# Changing a nanobody's interface with an Oceanospirillales response regulator

A methionine projected from a helix of the target, a response regulator from Oceanospirillales, into a mostly hydrophobic patch bordered by polar side chains and a proline-containing loop. The starting nanobody was modelled against this patch.

Target sequence, possibly a single domain: MATILLVDDDEQFRYTAKQMLQIDNYRVIEASQGKEAIKALESHHDIELVITDICMPEMDGTELIRSLKERYPSLPVLAISGGQRTLNSRFTLGSARMAGAEQTLTKPISLAKFREAVRESLARSALR

Starting nanobody: EVQLVESGGGLVQAGGSLRLSCVASGISVEDDLLAWYRQPPGNERDWVATIFDEYPLYADSVKGRFTVSRDNAKNTLYLQMNSLEPEDTATYYCWDFSYNIWGQGTLVTVSS

Backbone model:
Amino acid sequence: MATILLVDDDEQFRYTAKQMLQIDNYRVIEASQGKEAIKALESHHDIELVITDICMPEMDGTELIRSLKERYPSLPVLAISGGQRTLNSRFTLGSARMAGAEQTLTKPISLAKFREAVRESLARSALR
Amino acid sequence: EVQLVESGGGLVQAGGSLRLSCVASGISVEDDLLAWYRQPPGNERDWVATIFDEYPLYADSVKGRFTVSRDNAKNTLYLQMNSLEPEDTATYYCWDFSYNIWGQGTLVTVSS
Repeated sequence: MATILLVDDDEQFRYTAKQMLQIDNYRVIEASQGKEAIKALESHHDIELVITDICMPEMDGTELIRSLKERYPSLPVLAISGGQRTLNSRFTLGSARMAGAEQTLTKPISLAKFREAVRESLARSALR
Repeated sequence: EVQLVESGGGLVQAGGSLRLSCVASGISVEDDLLAWYRQPPGNERDWVATIFDEYPLYADSVKGRFTVSRDNAKNTLYLQMNSLEPEDTATYYCWDFSYNIWGQGTLVTVSS
């Protein structure tokens, strides 16, 4: 059973994404912002994937990804943009990839694509 | 463009039943993940029920009394509420995962 750290400041989205991941037989650890995410990684050494929203109010998600890759270079990161309503979300996803995110998703996110991206990111983690 | 419209709320006596509807536009209830939430007076919104693939999920407080379902032909999510208690009094909201949007809510009042 793989353990996933889910980082998103939107409580309702995070809760429902957690339910989906649990149905797919993952253990989920939640964080509402970047500092919480870092503390969770320090406390839980069995985390195999970080899923993070890149548009969070207290910490730029790209800064979080960069910090995670500096400290945990082999830990895969799946980045999620808050939407495609502005051109900034496309540049933000590009910045997330440059910071080290292995995969990126743009809201609106189809359920099938979300589940596939998680599975693919974990498969890459298992090859480390 | 994407819109969720709840209906079916009202005043009901304890022990009664209501069926709530959430009609979706701009998304498919079959291909998305929708959930019911409720906000009791003076409190925060609480998760109630979600339907995911073929698996309904329920909060402990409503398990066995509420049933979530969908009708793909009508693009509608339902919440069948049985054995209603005064504690079920709340504004009930439909929520969509992909777009992270809410409907306007429908008020349910359960009298003792």

All structures and effects on binding were computed, and none was measured. Residues are numbered sequentially along each chain, without an antibody numbering scheme.

At the start, the binder's CDR3 placed Trp95 and Phe97 against target Phe13, while Leu33 in CDR1 and Phe52 in CDR2 met target Met20. Binder framework residues Tyr37, Trp47 and Trp102 lay along the same target helix.

## 1. Leu57 to Val, Phe97 to Pro, Ser98 to Ala

Binder Leu57, in CDR2, rested on target Gln19 and Ile23. In CDR3, Phe97 touched target Phe13, Ala17, Met20 and Ile109, and Ser98 hydrogen-bonded to the Ile109 backbone. The predicted effect of changing them to Val, Pro and Ala was unfavorable. The variant could not be placed reliably. Losing the aromatic ring was a plausible cause, though no change was isolated.

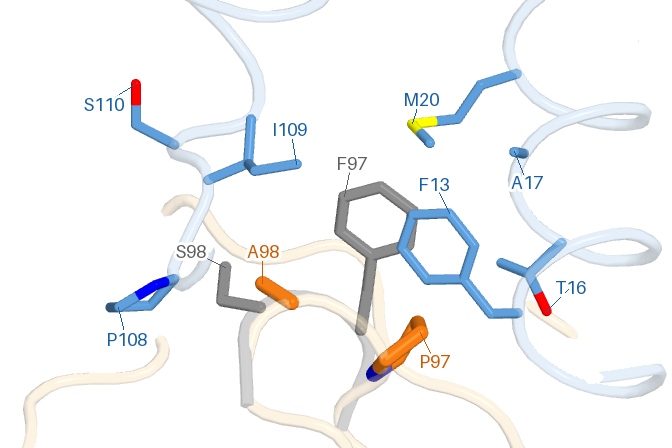
Phe97 to Pro and Ser98 to Ala, laid onto the earlier pose near target Phe13, Met20 and Ile109, with old side chains gray, new ones orange and target residues blue. In every panel, a dashed line is a polar contact in that particular model; the discussion ignores those that don't recur across predictions.

## 2. Thr50 to Leu

Binder Thr50, in CDR2, hydrogen-bonded to target Gln19. With Leu in its place, binding was expected to stay about the same. The leucine only grazed target Thr16, and binder Trp47 lost its contact with target Gln19. The hydrogen bond therefore seemed dispensable. The starting design remained the running best.

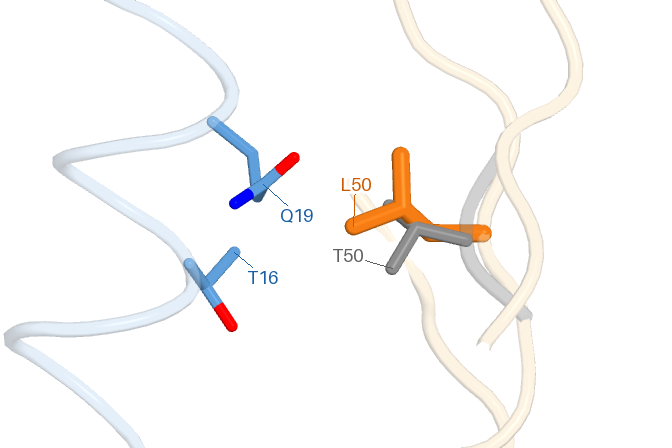
Thr50 to Leu, beside target Thr16 and Gln19.

## 3. Leu33 to Val, Asp53 to Glu

Binder Leu33 lay against target Thr16 and Met20, and Asp53 in CDR2 formed a salt bridge with target Arg115. When Val and Glu replaced them, predicted binding improved greatly.

Both new side chains reached target Leu111, and Glu53 kept the salt bridge. Binder Tyr37 lost a hydrogen bond to target Thr16, and binder Phe52 lost contact with target Arg115. Glutamate's extra methylene may have let it cover the leucine while still pairing with the arginine, and the compact valine may have allowed a closer fit. Their shares could not be separated, and both were carried forward.

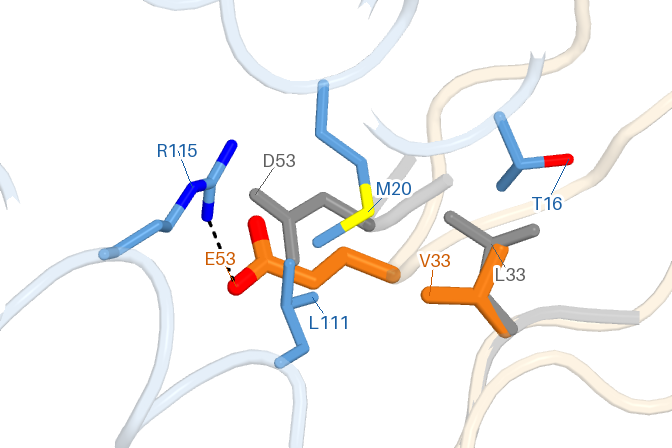
Leu33 to Val and Asp53 to Glu, with target Thr16, Met20, Leu111 and Arg115.

## 4. Phe52 to Asn, Glu53 to Arg, Leu57 to His

In the binder's CDR2, Phe52 covered target Met20 and Ile23, Glu53 met target Leu111 and Arg115, and Leu57 touched target Gln19 and Ile23. The computed effect of substituting Asn, Arg and His was strongly unfavorable. No dependable complex emerged. The changes removed hydrophobic surface and put a positive charge where one had faced away from none of the target's Arg115 attraction, and either could have contributed.

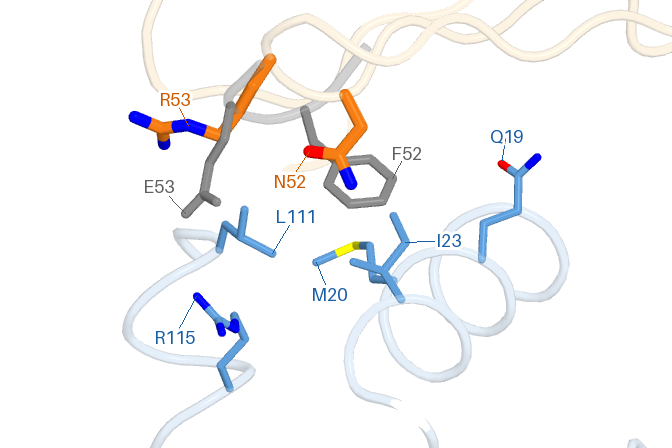
Phe52 to Asn and Glu53 to Arg, near target Met20, Ile23 and Arg115.

## 5. Phe97 to Leu

Binder Phe97 sat among target Phe13, Thr16, Ala17, Met20 and Ile109. With Leu there, binding was expected to weaken sharply. The binder's placement became uncertain. Since leucine is also hydrophobic, this hollow between helix and loop apparently needed the size or flat shape of the ring as well.

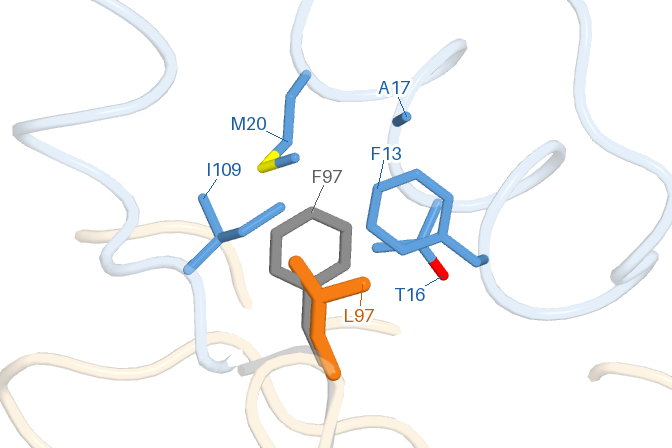
Phe97 to Leu, among target Phe13, Ala17, Met20 and Ile109.

## 6. Val33 to Tyr, Ser98 to Met

Binder Val33 touched target Leu111, while binder Ser98 hydrogen-bonded to the backbone of target Ile109 through both its own backbone and its hydroxyl. When Tyr and Met were introduced, modelled binding declined steeply. There was no trustworthy arrangement to inspect. Both replacements were larger, so crowding was possible at either position.

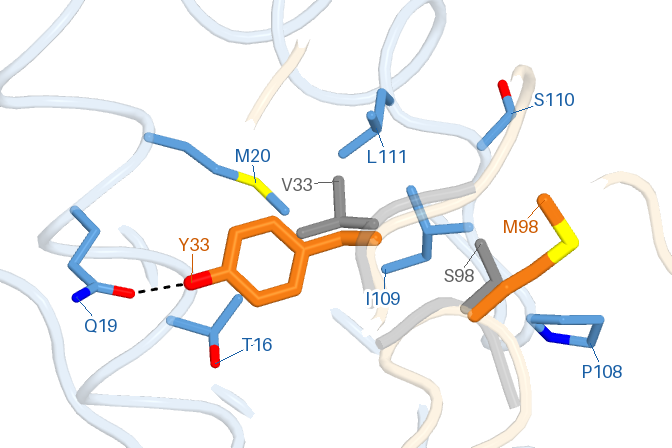
Val33 to Tyr and Ser98 to Met, near target Met20, Ile109 and Leu111.

## 7. Ser98 to Gly

Binder Ser98, hydrogen-bonded to the target's loop at Ile109, was changed alone to Gly. The predicted effect on binding was unfavorable. The bond between the backbones survived, while the side-chain bond disappeared. That loss may have mattered, or glycine may have left CDR3 too flexible and the space beside the loop unfilled.

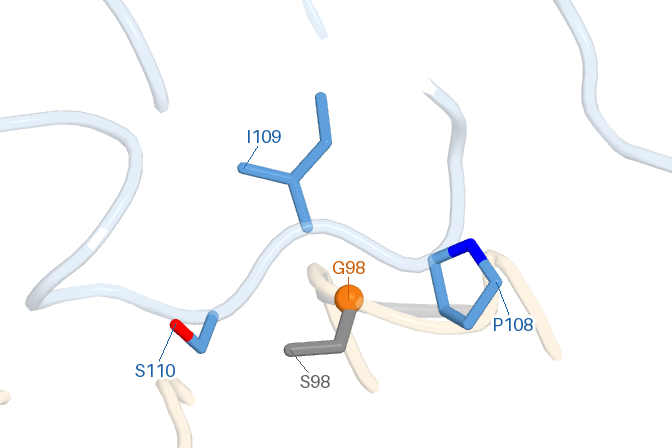
Ser98 to Gly, beside target Pro108, Ile109 and Ser110.

## 8. Leu57 to Glu, Phe97 to Tyr

Binder Leu57 leaned on target Gln19 and Ile23, and binder Phe97 filled the hollow by target Phe13 and Ala17. With Glu and Tyr in these places, much weaker binding was expected. The complex could not be modelled with confidence. Burying a hydroxyl in the hollow or setting a charge beside target Ile23 could each have been costly.

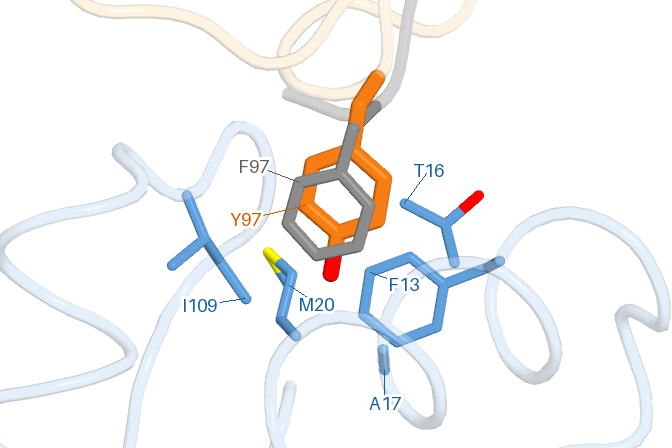
Phe97 to Tyr, among target Phe13, Ala17, Met20 and Ile109.

## 9. Phe52 to Asp, Leu57 to Tyr, Asn100 to Tyr

Binder Phe52 and Leu57 together covered target Gln19, Met20 and Ile23, and Asn100 in CDR3 hydrogen-bonded to target Asp10. When Asp and the two tyrosines entered the running best, predicted binding fell sharply. No reliable contacts could be read. A carboxylate facing target Met20 and Ile23 seemed a poor match, although the bulky tyrosines might also have interfered.

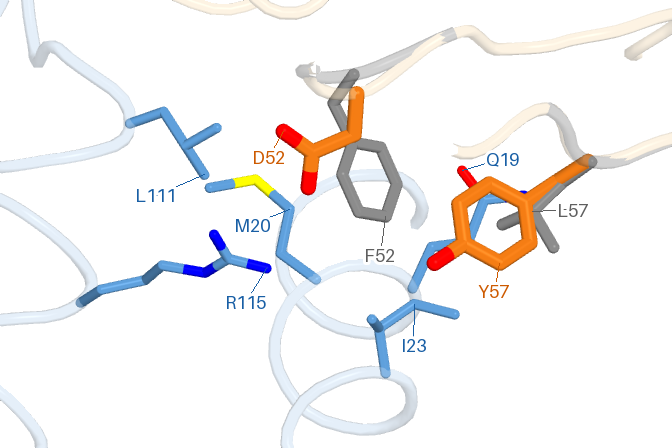
Phe52 to Asp and Leu57 to Tyr, laid onto the earlier pose near target Gln19, Met20 and Ile23.

## 10. Phe97 to Arg

Binder Phe97, lodged between target Phe13, Met20 and Ile109, was changed alone to Arg. The computed effect was strongly unfavorable. The variant found no convincing position on the target. The largely nonpolar hollow probably offered nothing to compensate a buried charge.

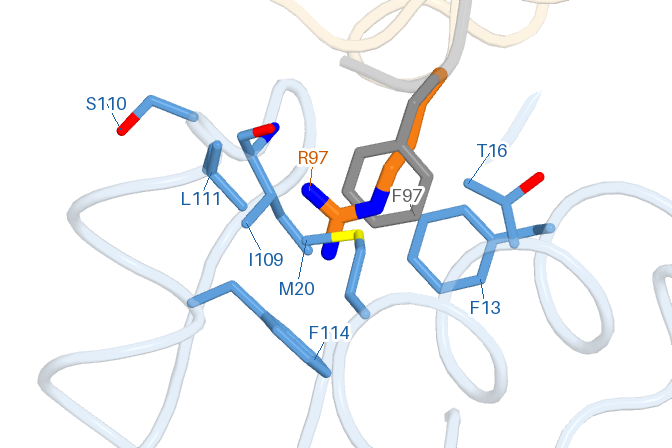
Phe97 to Arg, laid onto the earlier pose near target Phe13, Met20, Ile109 and Phe114.

## 11. Ser98 to Pro, Tyr99 to Ser, Ile101 to Thr

In the binder's CDR3, Ser98 bonded to target Ile109, Tyr99 lay on target Pro108, and Ile101 had no consistent partner. With Pro, Ser and Thr substituted, binding was expected to weaken. Binder Pro98 touched target Pro108 and Ile109 without either hydrogen bond, and binder Ser99 scarcely reached target Pro108. Proline's lack of a backbone NH and the loss of the tyrosine ring were both plausible causes.

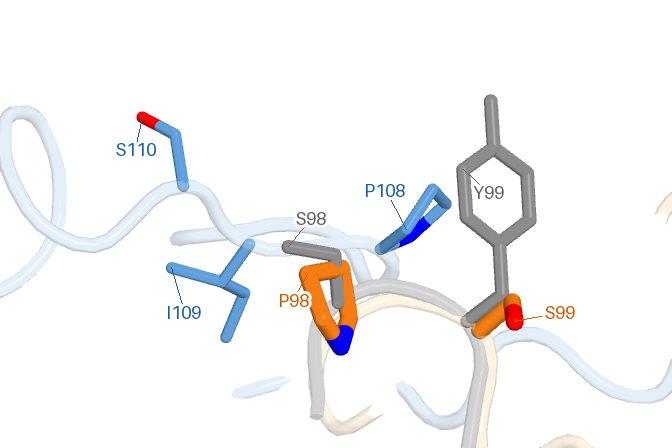
Ser98 to Pro and Tyr99 to Ser, beside target Pro108, Ile109 and Ser110.

## 12. Asn100 to Thr

Binder Asn100 hydrogen-bonded to target Asp10. When Thr replaced it, predicted binding improved greatly. The threonine gave up that bond and settled against target Phe13 and Lys107, while binder Phe97 gained contact with target Phe114. A short, branched side chain with a methyl group probably suited the aromatic ring and the lysine's aliphatic stem better than an amide did. Thr100 joined Val33 and Glu53 in the running best.

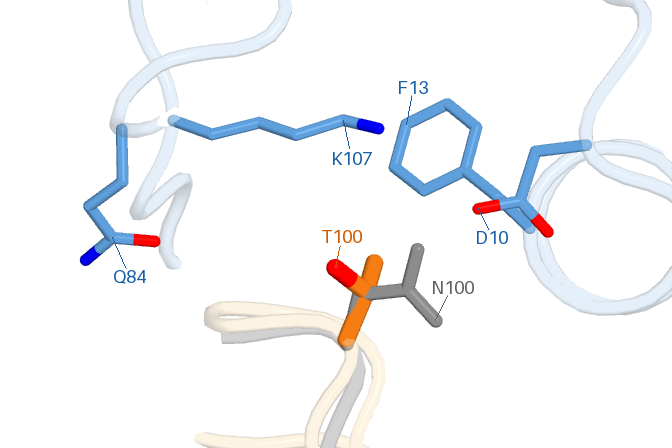
Asn100 to Thr, with target Asp10, Phe13 and Lys107.

## 13. Leu57 to Glu, Ser98 to Asp

Binder Leu57 now touched target Gln19, and binder Ser98 still bonded to target Ile109. The modelled effect of changing them to Glu and Asp was strongly unfavorable.

Binder Glu57 only brushed target Gln19, while binder Asp98 lay against target Ile109 and kept the bond between backbones. Target Thr16 exchanged binder Val33 for Phe52 as a partner, and binder Phe52 and Phe97 lost target Leu111 and Phe114, respectively. Neither acid gained a salt bridge, so unpaired charge may have unsettled the fit.

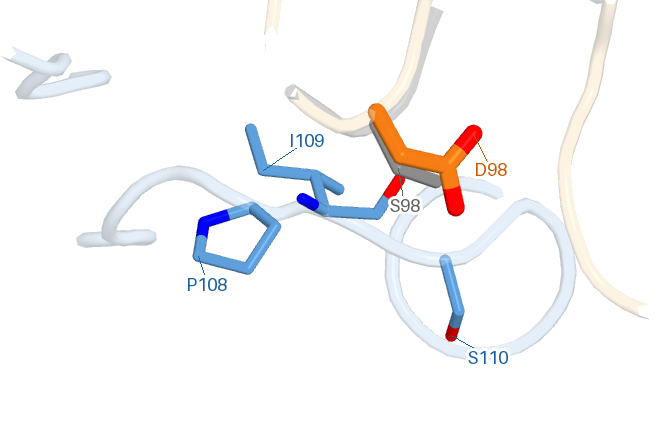
Ser98 to Asp, beside target Pro108, Ile109 and Ser110.

## 14. Ser98 to Met, Tyr99 to Asp

Binder Ser98 and Tyr99 held the target's loop at Ile109 and Pro108. With Met and Asp there, binding was expected to weaken. The methionine kept the backbone bond and spread over target Pro108, Ile109 and Ser110, but the aspartate hardly met Pro108. As in trial 11, losing the ring against the proline may have hurt, though position 98 changed both times.

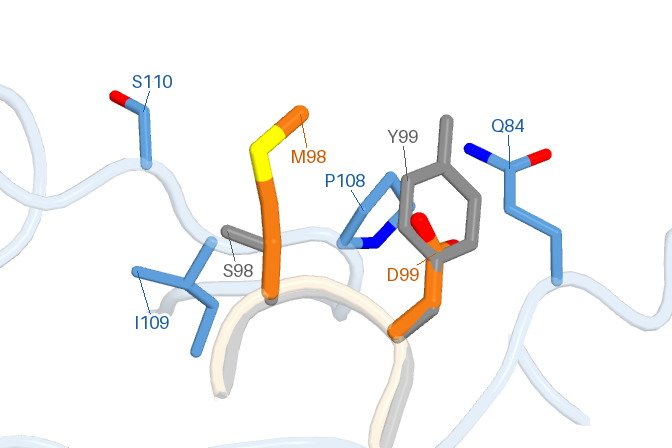
Ser98 to Met and Tyr99 to Asp, near target Gln84, Pro108 and Ile109.

## 15. Phe52 to Asp, Phe97 to Asp, Tyr99 to Phe

Binder Phe52 covered target Met20, Ile23 and Leu111, binder Phe97 filled the hollow as far as target Phe114, and binder Tyr99 met target Pro108. When the two aspartates and Phe were introduced, computed binding declined severely. The bound arrangement was left in doubt. Charges on the hydrophobic patch seemed a likelier cause than the lost tyrosine hydroxyl.

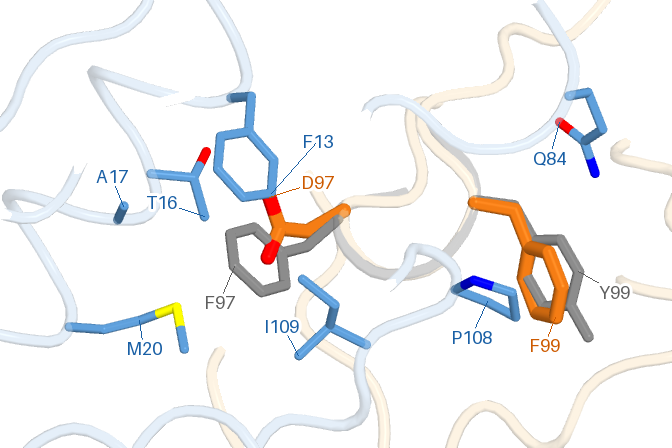
Phe97 to Asp and Tyr99 to Phe, laid onto the earlier pose near target Phe13, Met20 and Pro108.

## 16. Asp31 to Asn, Val33 to Gln, Leu57 to Trp

Binder Asp31, in CDR1, shared a backbone hydrogen bond with target Leu111. Binder Val33 by now touched target Thr16, Met20 and Leu111, and binder Leu57 met target Gln19. The predicted effect of substituting Asn, Gln and Trp was strongly unfavorable.

Binder Asn31 only skimmed target Leu111, and binder Gln33 and Glu53 lost it, although the glutamine kept target Thr16 and Met20. Binder Trp57 met target Ile23, while binder Trp47 and Thr50 parted from target Gln19. The larger side chains may have shifted the binder away from target Leu111 and Gln19.

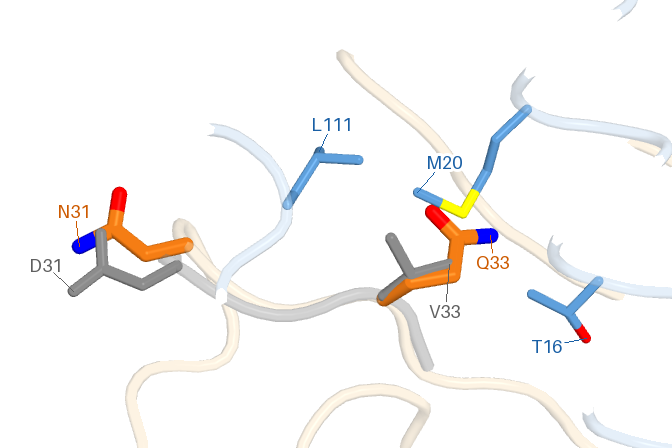
Val33 to Gln and Asp31 to Asn, with target Thr16, Met20 and Leu111.

## 17. Tyr55 to His, Pro56 to Arg, Ser98 to Ala

Binder Tyr55 and Pro56, in CDR2, had no lasting target contacts, while binder Ser98 bonded to target Ile109. With His, Arg and Ala introduced, binding was expected to improve.

Binder His55 reached target Ile23, and binder Arg56 found no steady partner. Binder Ala98 kept the backbone bond and nestled against target Pro108 and Ile109, perhaps offsetting the lost hydroxyl as glycine could not. Binder Val33 lost target Thr16, and binder Phe97 lost target Phe114. No single change could be credited, and all three were kept.

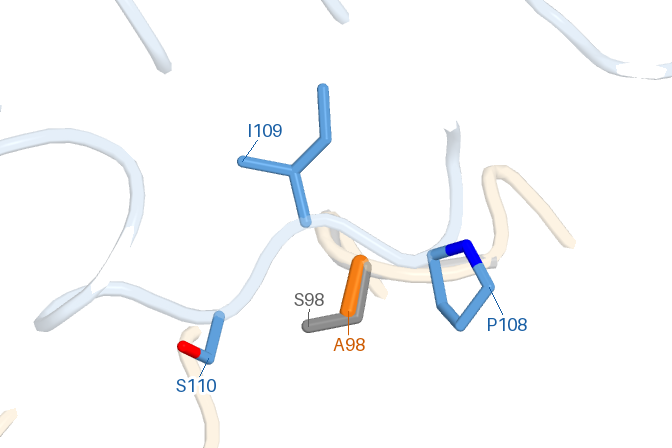
Ser98 to Ala, beside target Pro108, Ile109 and Ser110.

## The final design and the target's preferences

The overall best came from trial 17 and was predicted to bind far better than the start, with a confidently modelled interface. It combined Leu33 to Val, Asp53 to Glu, Tyr55 to His, Pro56 to Arg, Ser98 to Ala and Asn100 to Thr.

Final nanobody: EVQLVESGGGLVQAGGSLRLSCVASGISVEDDVLAWYRQPPGNERDWVATIFEEHRLYADSVKGRFTVSRDNAKNTLYLQMNSLEPEDTATYYCWDFAYTIWGQGTLVTVSS

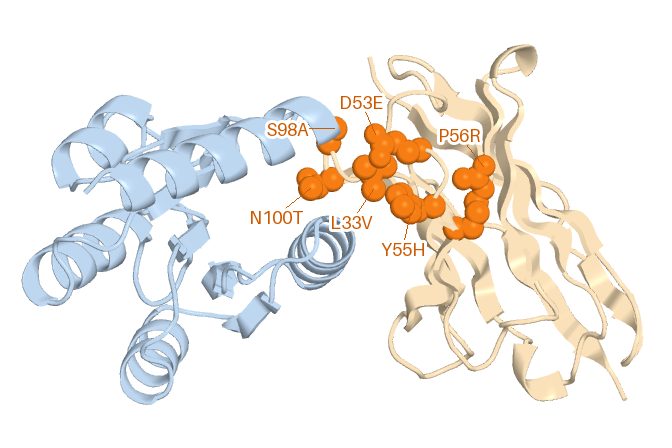
The final complex, with the target pale blue, the binder pale orange and the changed side chains as orange spheres.

The predictions favored a phenylalanine at binder position 97, in the hollow formed by target Phe13, Ala17, Met20 and Ile109. Beside it, they favored a small residue at 98, Ala or Ser, that kept the backbone bond to target Ile109, probably an aromatic ring at 99 over target Pro108, and Thr at 100 against target Phe13 and Lys107.

In CDR1 and CDR2, where the evidence came from combined changes, they favored a compact Val33 and a Glu53 around target Leu111, with the acid paired to target Arg115. Hydrophobic binder Phe52 and Leu57 suited the target helix from Gln19 to Ile23, and binder His55 was accommodated at Ile23.

The predictions argued most directly against replacing binder Phe97, even with leucine, and against glycine at 98. With less certainty about the individual changes, they disfavored bulky residues at 33, polar residues at 52, a positive charge at 53, acids at 57 or 98, and proline or methionine at 98.